A glutamate on a strand of the DUF503 domain-containing protein from Planctomycetota offered a nanobody both a charged side chain and a stretch of backbone to pair with. Around it lay loops and strands that mixed hydrophobic and acidic residues.

Target sequence: MVLAILQFELLIPGAESLKDKRRVVNSLKDRLHREHQVSVAEVGLLDTPHAARMALALVTNDGRRAGQTLDRITTRLRALNEAELGDCSREILHDPKGEDSAPGPDGPDRSLDSEMLRRALDESEDAA

Starting nanobody: EVQLVESGGGLVQAGGSLRLSCVASGIISPNNLMAWYRQPPGNERDWVATITSRLTGYADSVKGRFTVSRDNAKNTLYLQMNSLEPEDTATYYCWDFKNNIWGQGTLVTVSS

Predicted starting complex, target first:
């Protein structure tokens, strides 16, 4: 199992209010879900009209395809008309275990922020 | 660490123009969002204009009269203010989103 995560800032210079921001964020979430079948959430900067911290996730059994999907999403984010991509980072996890695991020399790091991922998955379900 | 210093404020008659500058002491990323806010006497700070590397945004009260711009080589943010009205009287502040840092402000007074 492969879990791919993209975290990014979305800059929204024309948004004067949180209502303006929500319209832009929701439109983007719907588009990303339709085009790439990803779970998307606003995970930070919730009280800031001019910016949102976003996270998205997808699950697949093909790590190469996961990376290609994140690349296509990043290209789409750079081309937005009413928002601008800020800082962006990604993480691809191969076979994350859901139970106790001893850290191997190169094993996955369990310090990943589970709350951020949880919010992304929950918001995408609501948008669907 | 980034520090912001505004300048260019002063007394101007209604219908006049001013250009405000905000000089940053450190490097500002081209992808950073910067903004102008203003605080009228006795009131809360109001949003005026915002700029990113590609986009700008303006409060309805200043659209068509104010223009925000940036010179990355000089680490300077500008606000060109035209057709000034007495209601534009305020202390103007620049804001750096990445560092959440404000300048100390520059006073603009518009007389009738």
């Amino acid at each position: 199992m492969v879990l791919a995560i993209l975290q990014f800032e979305l800059l929204i210079p024309g948004a004067e209010s949180l209502k303006d921001k929500r319209r832009v964020v929701n439109s983007l979430k719907d588009r990303l879900h339709r085009e790439h079948q990803v779970s998307v959430a606003e995970v930070g900067l919730l009280d800031t009209p001019h910016a949102a911290r976003m996270a998205l996730a997808l699950v697949t059994n093909d790590g190469r395809r996961a990376g290609q999907t994140l690349d296509r999403i990043t290209t789409r984010l750079r081309a937005l008309n009413e928002a601008e991509l800020g800082d962006c980072s990604r993480e691809i996890l191969h076979d994350p275990k859901g139970e106790d695991s001893a850290p191997g020399p190169d094993g996955p790091d369990r310090s990943l922020d589970s709350e951020m991922l949880r919010r992304a998955l929950d918001e995408s379900e609501d948008a669907a | 660490e980034v520090q912001l210093v505004e300048s260019g404020g002063g007394l101007v008659q209604a219908g006049g123009s001013l250009r405000l500058s905000c000089v940053a002491s450190g490097i500002i990323s081209p992808n950073n969002l910067m903004a102008w806010y203003r605080q009228p006497p006795g009131n809360e700070r109001d949003w005026v204009a915002t700029i990113t590397s590609r986009l700008t945004g303006y409060a309805d009260s200043v659209k068509g009269r104010f223009t925000v711009s940036r010179d990355n080589a000089k680490n300077t943010l500008y606000l060109q203010m035209n057709s000034l009205e007495p209601e534009d009287t305020a202390t103007y502040y620049c804001w750096d989103f990445k560092n959440n840092i404000w300048g100390q402000g520059t006073l603009v007074t518009v007389s009738s």

All structures were models, and the effects on binding were computed estimates that no experiment has tested. Residues were numbered sequentially along each chain, without an antibody numbering scheme. Each candidate was made by mutating the best nanobody so far, called the parent, and was compared with it.

At the start, the binder's CDR2 surrounded that glutamate, the target's E84, and covered the target's P13. In CDR1, L33 rested on target residues L11 and H50, while framework residues Y37 and W47 also met that histidine. CDR3 reached the target through F97 and K98.

The first candidate combined S to A at position 53 with K to A at position 98, and was expected to hurt binding. Binder S53 had hydrogen-bonded to the target's E84, which alanine only grazed. Binder K98 had formed salt bridges with the target's E9 and D87, and these disappeared with its charge. Either loss could have been responsible.

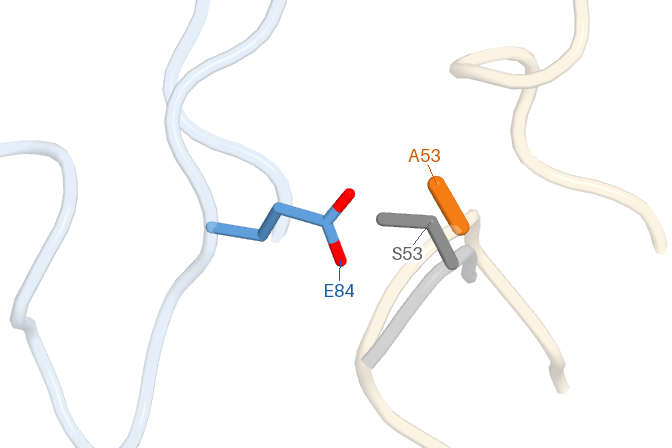
S to A at position 53 beside target E84, with the old side chain in gray, the new one in orange and the target in blue. Here and below, any dashes link polar atoms that lie close in one sampled model; the description keeps to bonds found in a majority of the models.

Pairing R to Y at position 54 with W to T at position 95 was expected to hurt severely. In CDR2, R54 had hydrogen-bonded to the backbone of target L80 and A83, whereas W95 in CDR3 had only brushed target H50. The candidate could not be placed reliably on the target, so its contacts offered no explanation.

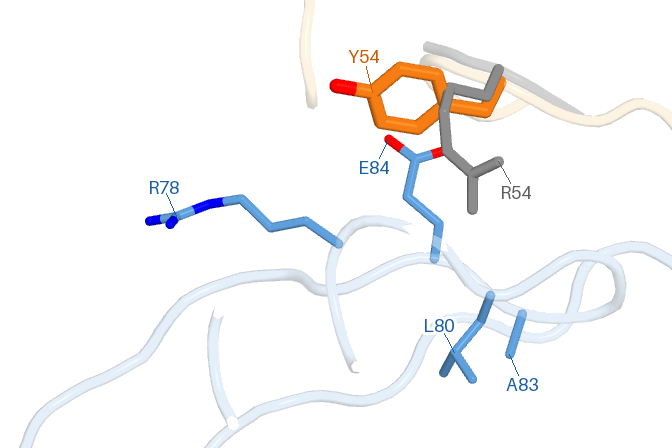
R to Y at position 54, laid onto the parent's pose, with target R78, L80, A83 and E84.

N to Y at position 32, in CDR1, was expected to help. The asparagine had made no lasting contact. Tyrosine lay against the target's L11, G86 and D87, and hydrogen-bonded to its E9 and the backbone of D87. A ring bearing a hydroxyl apparently suited this partly hydrophobic, partly acidic surface. This candidate became the parent.

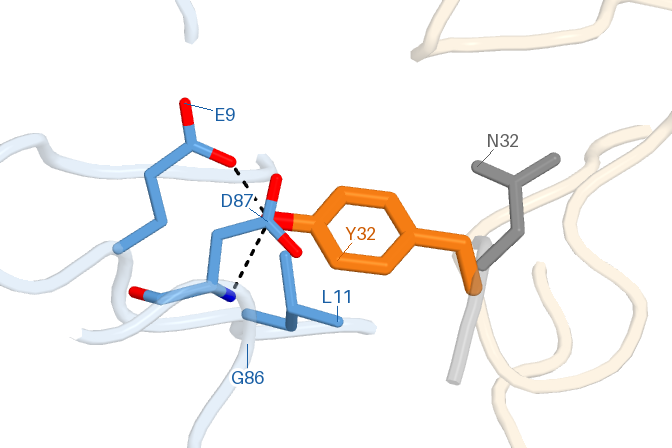
N to Y at position 32, with target E9, L11, G86 and D87.

With L to S at position 55, the prediction was of serious harm. Leucine had packed against the target's P13 and A83, but the small, polar serine scarcely reached the surface. The backbone hydrogen bonds from binder S53 and R54 to target E84 also vanished, suggesting that the leucine had held CDR2 in place.

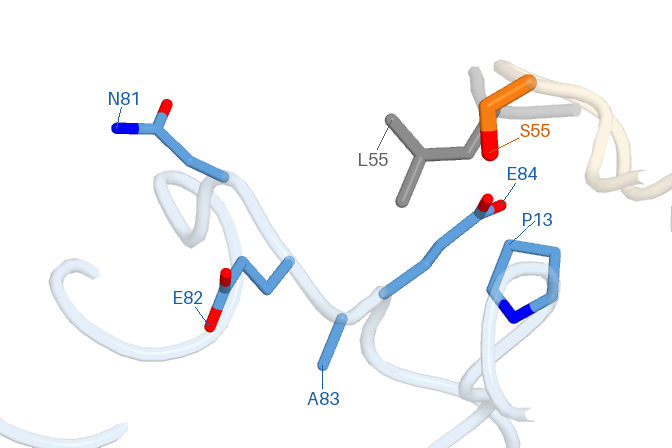
L to S at position 55, with target P13 and N81 through E84.

R to Y at position 54, now with G to N at position 57, was expected to hurt badly. The glycine had lightly touched the target's P13 and G14. No dependable pose emerged, and the cost of losing the arginine could not be separated from that of enlarging the glycine.

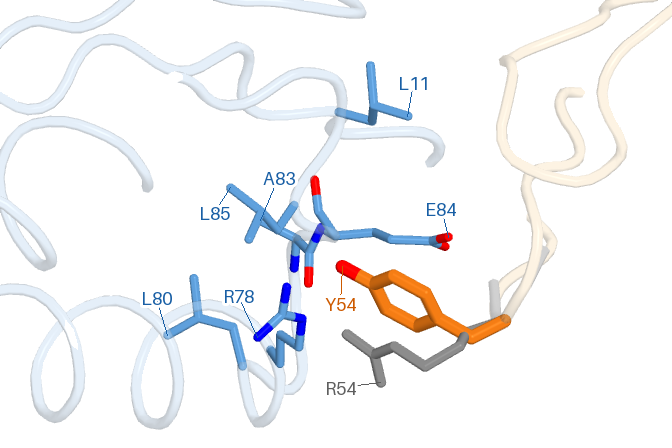
R to Y at position 54, superimposed on the parent's pose, near target R78, L80, A83 and E84.

F to W at position 97 was expected to hurt. Phenylalanine had rested on the target's L45 and A51, and tryptophan extended this to E9 and L11. However, binder Y32 lost its hydrogen bond to target E9 and its packing on L11 and G86. The larger ring seemed to compete with the tyrosine for the same surface.

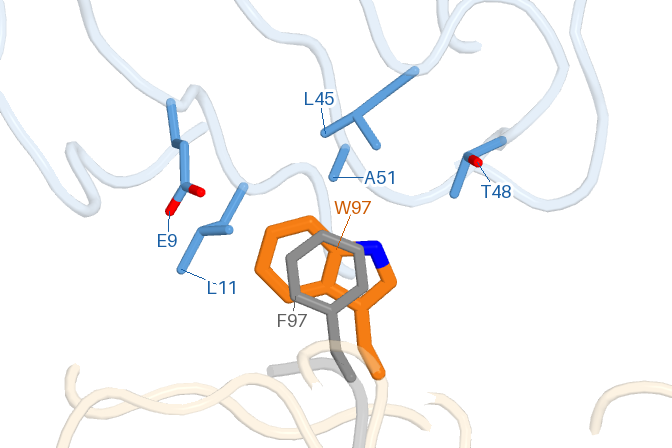
F to W at position 97, with target E9, L11, L45 and A51.

For Y to R at position 32 together with S to H at position 53, the expected harm was large. Arginine kept none of the tyrosine's contacts, despite the target's acidic E9 and D87 nearby. Histidine retained only the backbone hydrogen bond to target E84. Opposite charge was apparently no guarantee of a contact.

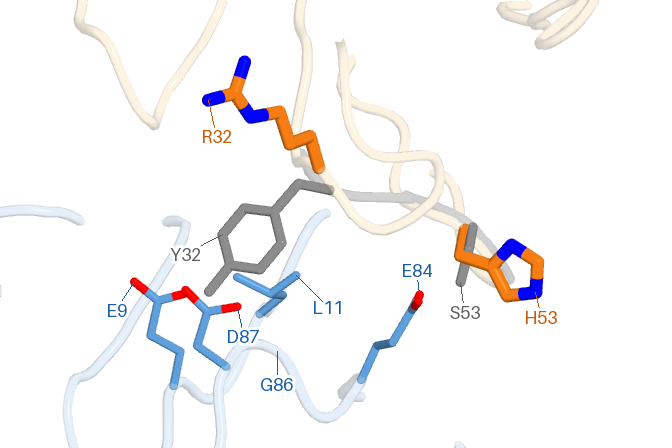
Y to R at position 32 and S to H at position 53, with target E9, L11, E84, G86 and D87.

T to K at position 52 and F to L at position 97 were together expected to hurt greatly. The threonine had sat against target L11 and P13 while hydrogen-bonding to E84. A long, charged lysine may not have fitted there, although the pose was too uncertain to show this.

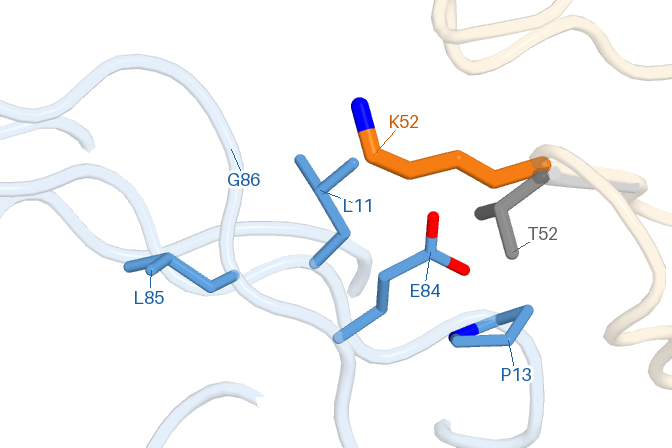
T to K at position 52, laid onto the parent's pose, with target L11, P13 and E84.

When S to P at position 53 accompanied F to L at position 97, the pair was expected to help. Proline traded serine's hydrogen bonds to target E84 for packing, and leucine touched target L45 and A51 more lightly than phenylalanine had. These contacts did not explain the gain, though proline may have stiffened CDR2 in a useful shape. Both mutations passed into the new parent.

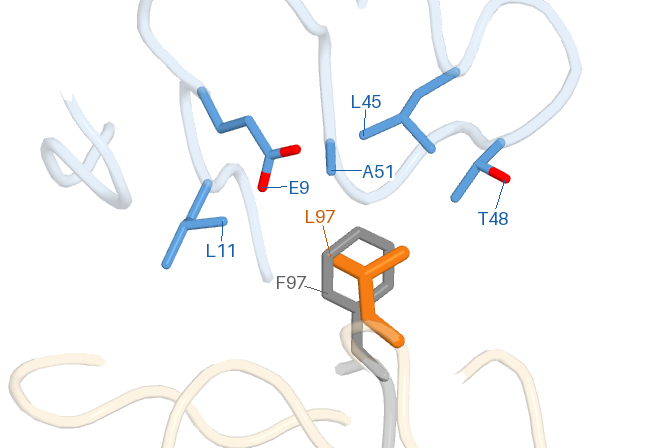
F to L at position 97, with target E9, L11, L45 and A51.

On its own, R to Y at position 54 was expected to hurt substantially. Tyrosine stayed in contact with target E84 but lost the hydrogen bonds to the backbone of L80 and A83, and the binder's P53 and L55 lost packing as well. Arginine's flexible reach and ability to donate several hydrogen bonds probably suited that target loop better than a rigid ring.

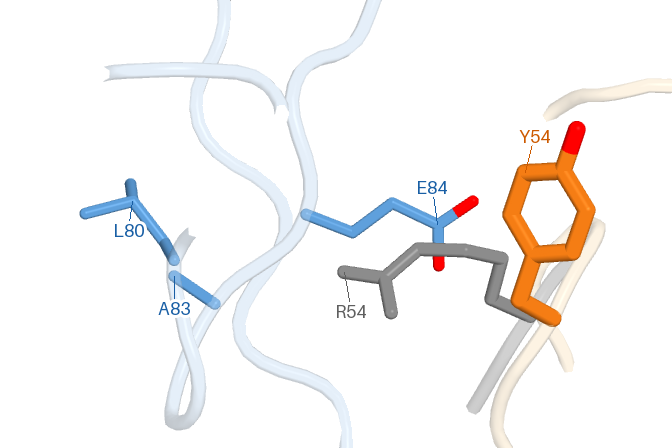
R to Y at position 54, with target L80, A83 and E84.

A candidate carrying N to T at position 31 and T to A at position 52 was expected to help. Neither residue at position 31 made a steady contact. Alanine gave up the hydrogen bond to target E84 but still packed on L11 and P13, and binder T50 gained contact with target H50. A smaller side chain may have allowed a closer fit, but neither mutation was tested alone. Both were carried forward.

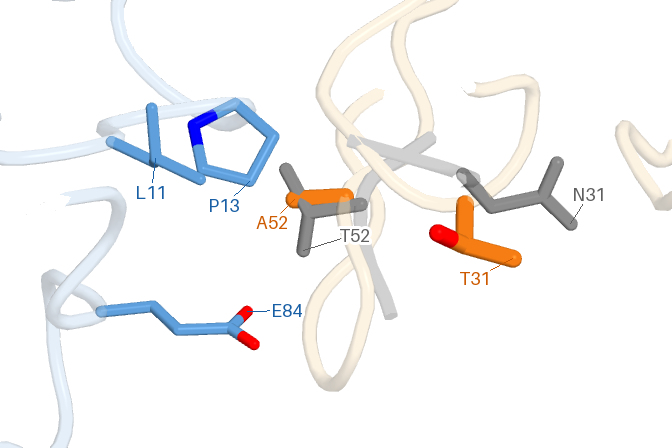
T to A at position 52 and N to T at position 31, with target L11, P13 and E84.

Considerable harm was expected from A to Q at position 52 with T to I at position 56. Alanine had fitted against target L11 and P13, while the threonine had only skimmed P13. No reliable pose was found. Crowding at position 52 was plausible, as with lysine, but remained unproven.

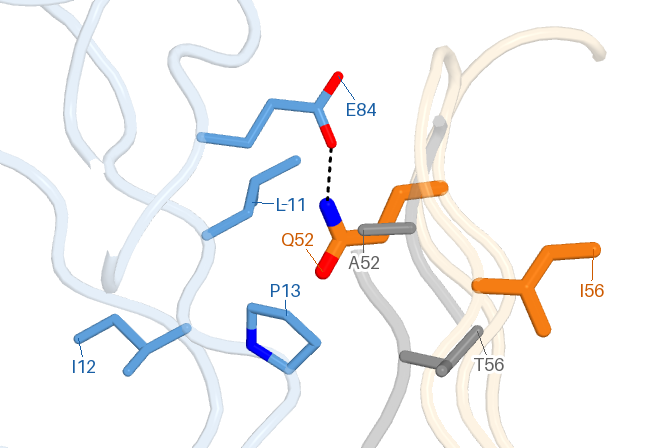
A to Q at position 52 and T to I at position 56, with target L11, I12, P13 and E84.

R to S at position 54, combined with L to F at position 97, was expected to hurt markedly. Serine hydrogen-bonded to target E84 but fell short of L80 and A83. Phenylalanine kept the packing that the parent's leucine made on target L45 and A51 and added E9, which evidently did not rescue the candidate.

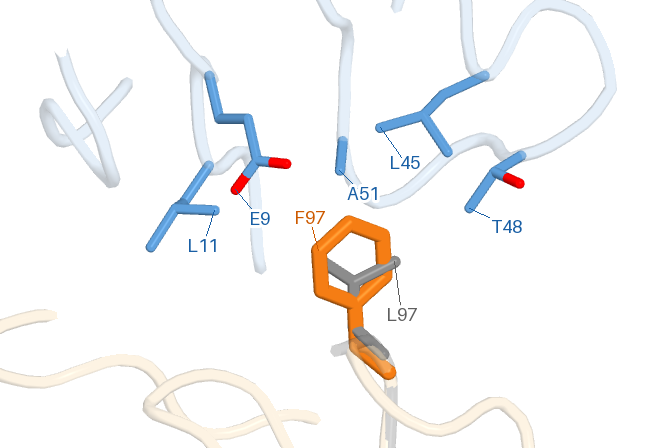
L to F at position 97, with target E9, L11, L45 and A51.

The single mutation R to A at position 54 was also expected to hurt heavily. Only its backbone hydrogen bond to target E84 survived. Binder Y32 lost its bond to the backbone of target D87, and binder A52 left target P13, suggesting that the arginine had steadied a wider part of the interface.

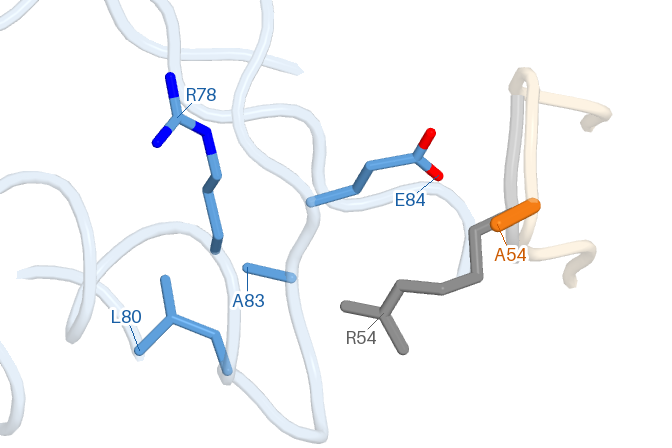
R to A at position 54, with target R78, L80, A83 and E84.

Y to L at position 32 with R to H at position 54 was expected to do great harm. Leucine, lacking the ring and hydroxyl, made only glancing contact with target L11, G86 and D87. Histidine engaged target E84 but missed the backbone of L80 and A83.

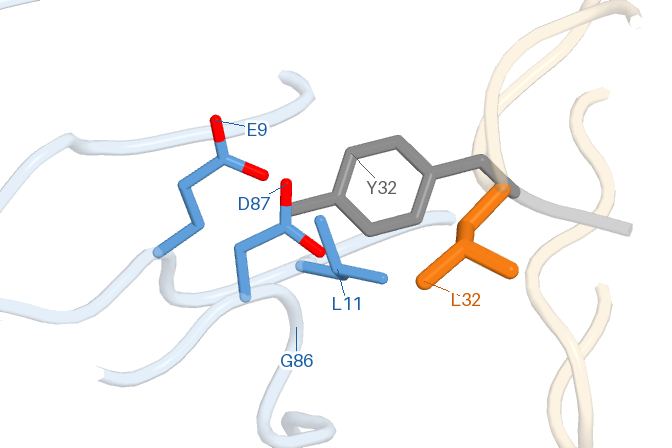
Y to L at position 32, with target E9, L11, G86 and D87.

L to P at position 33 alongside R to H at position 54 was expected to hurt sharply. Proline kept target L11 but lost H50, and histidine again missed target L80 and A83. Binder Y32 lost much of its hold, and new contacts from binder T50, L55 and L97 apparently failed to compensate.

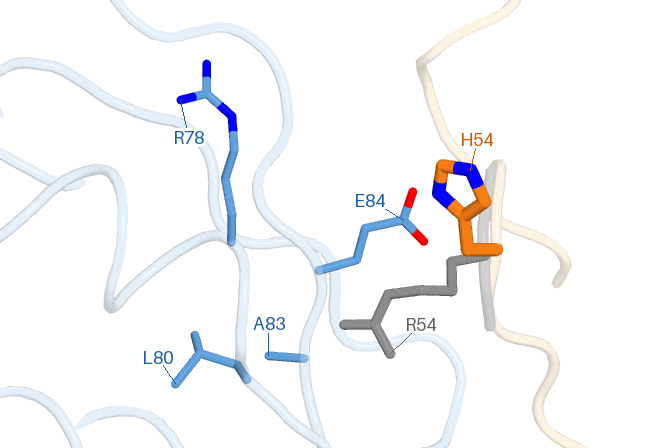
R to H at position 54, with target R78, L80, A83 and E84.

The best design therefore carried T31, Y32, A52, P53 and L97. Its interface was modeled with confidence, and it was expected to bind far better than the starting nanobody.

Final nanobody: EVQLVESGGGLVQAGGSLRLSCVASGIISPTYLMAWYRQPPGNERDWVATIAPRLTGYADSVKGRFTVSRDNAKNTLYLQMNSLEPEDTATYYCWDLKNNIWGQGTLVTVSS

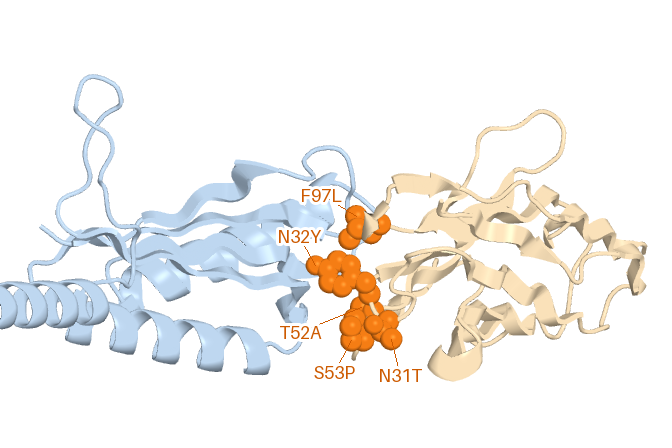
The final complex, with the target in pale blue, the binder in pale orange and the side chains that differ from the start as orange spheres.

The predictions favored a binder with arginine at position 54 to reach the backbone of target L80 and A83, hydrophobic leucine at 55 over target P13 and A83, and tyrosine at 32 spanning target E9, L11, G86 and D87. They also favored small alanine at 52, proline at 53 and leucine at 97, although each arrived with a partner mutation. The best design retained K98 beside the target's acidic E9 and D87, and L33, Y37 and W47 around target H50. The models argued against replacing binder R54 or Y32, putting a small polar residue at 55 or tryptophan at 97, and, less certainly, placing long side chains at 52.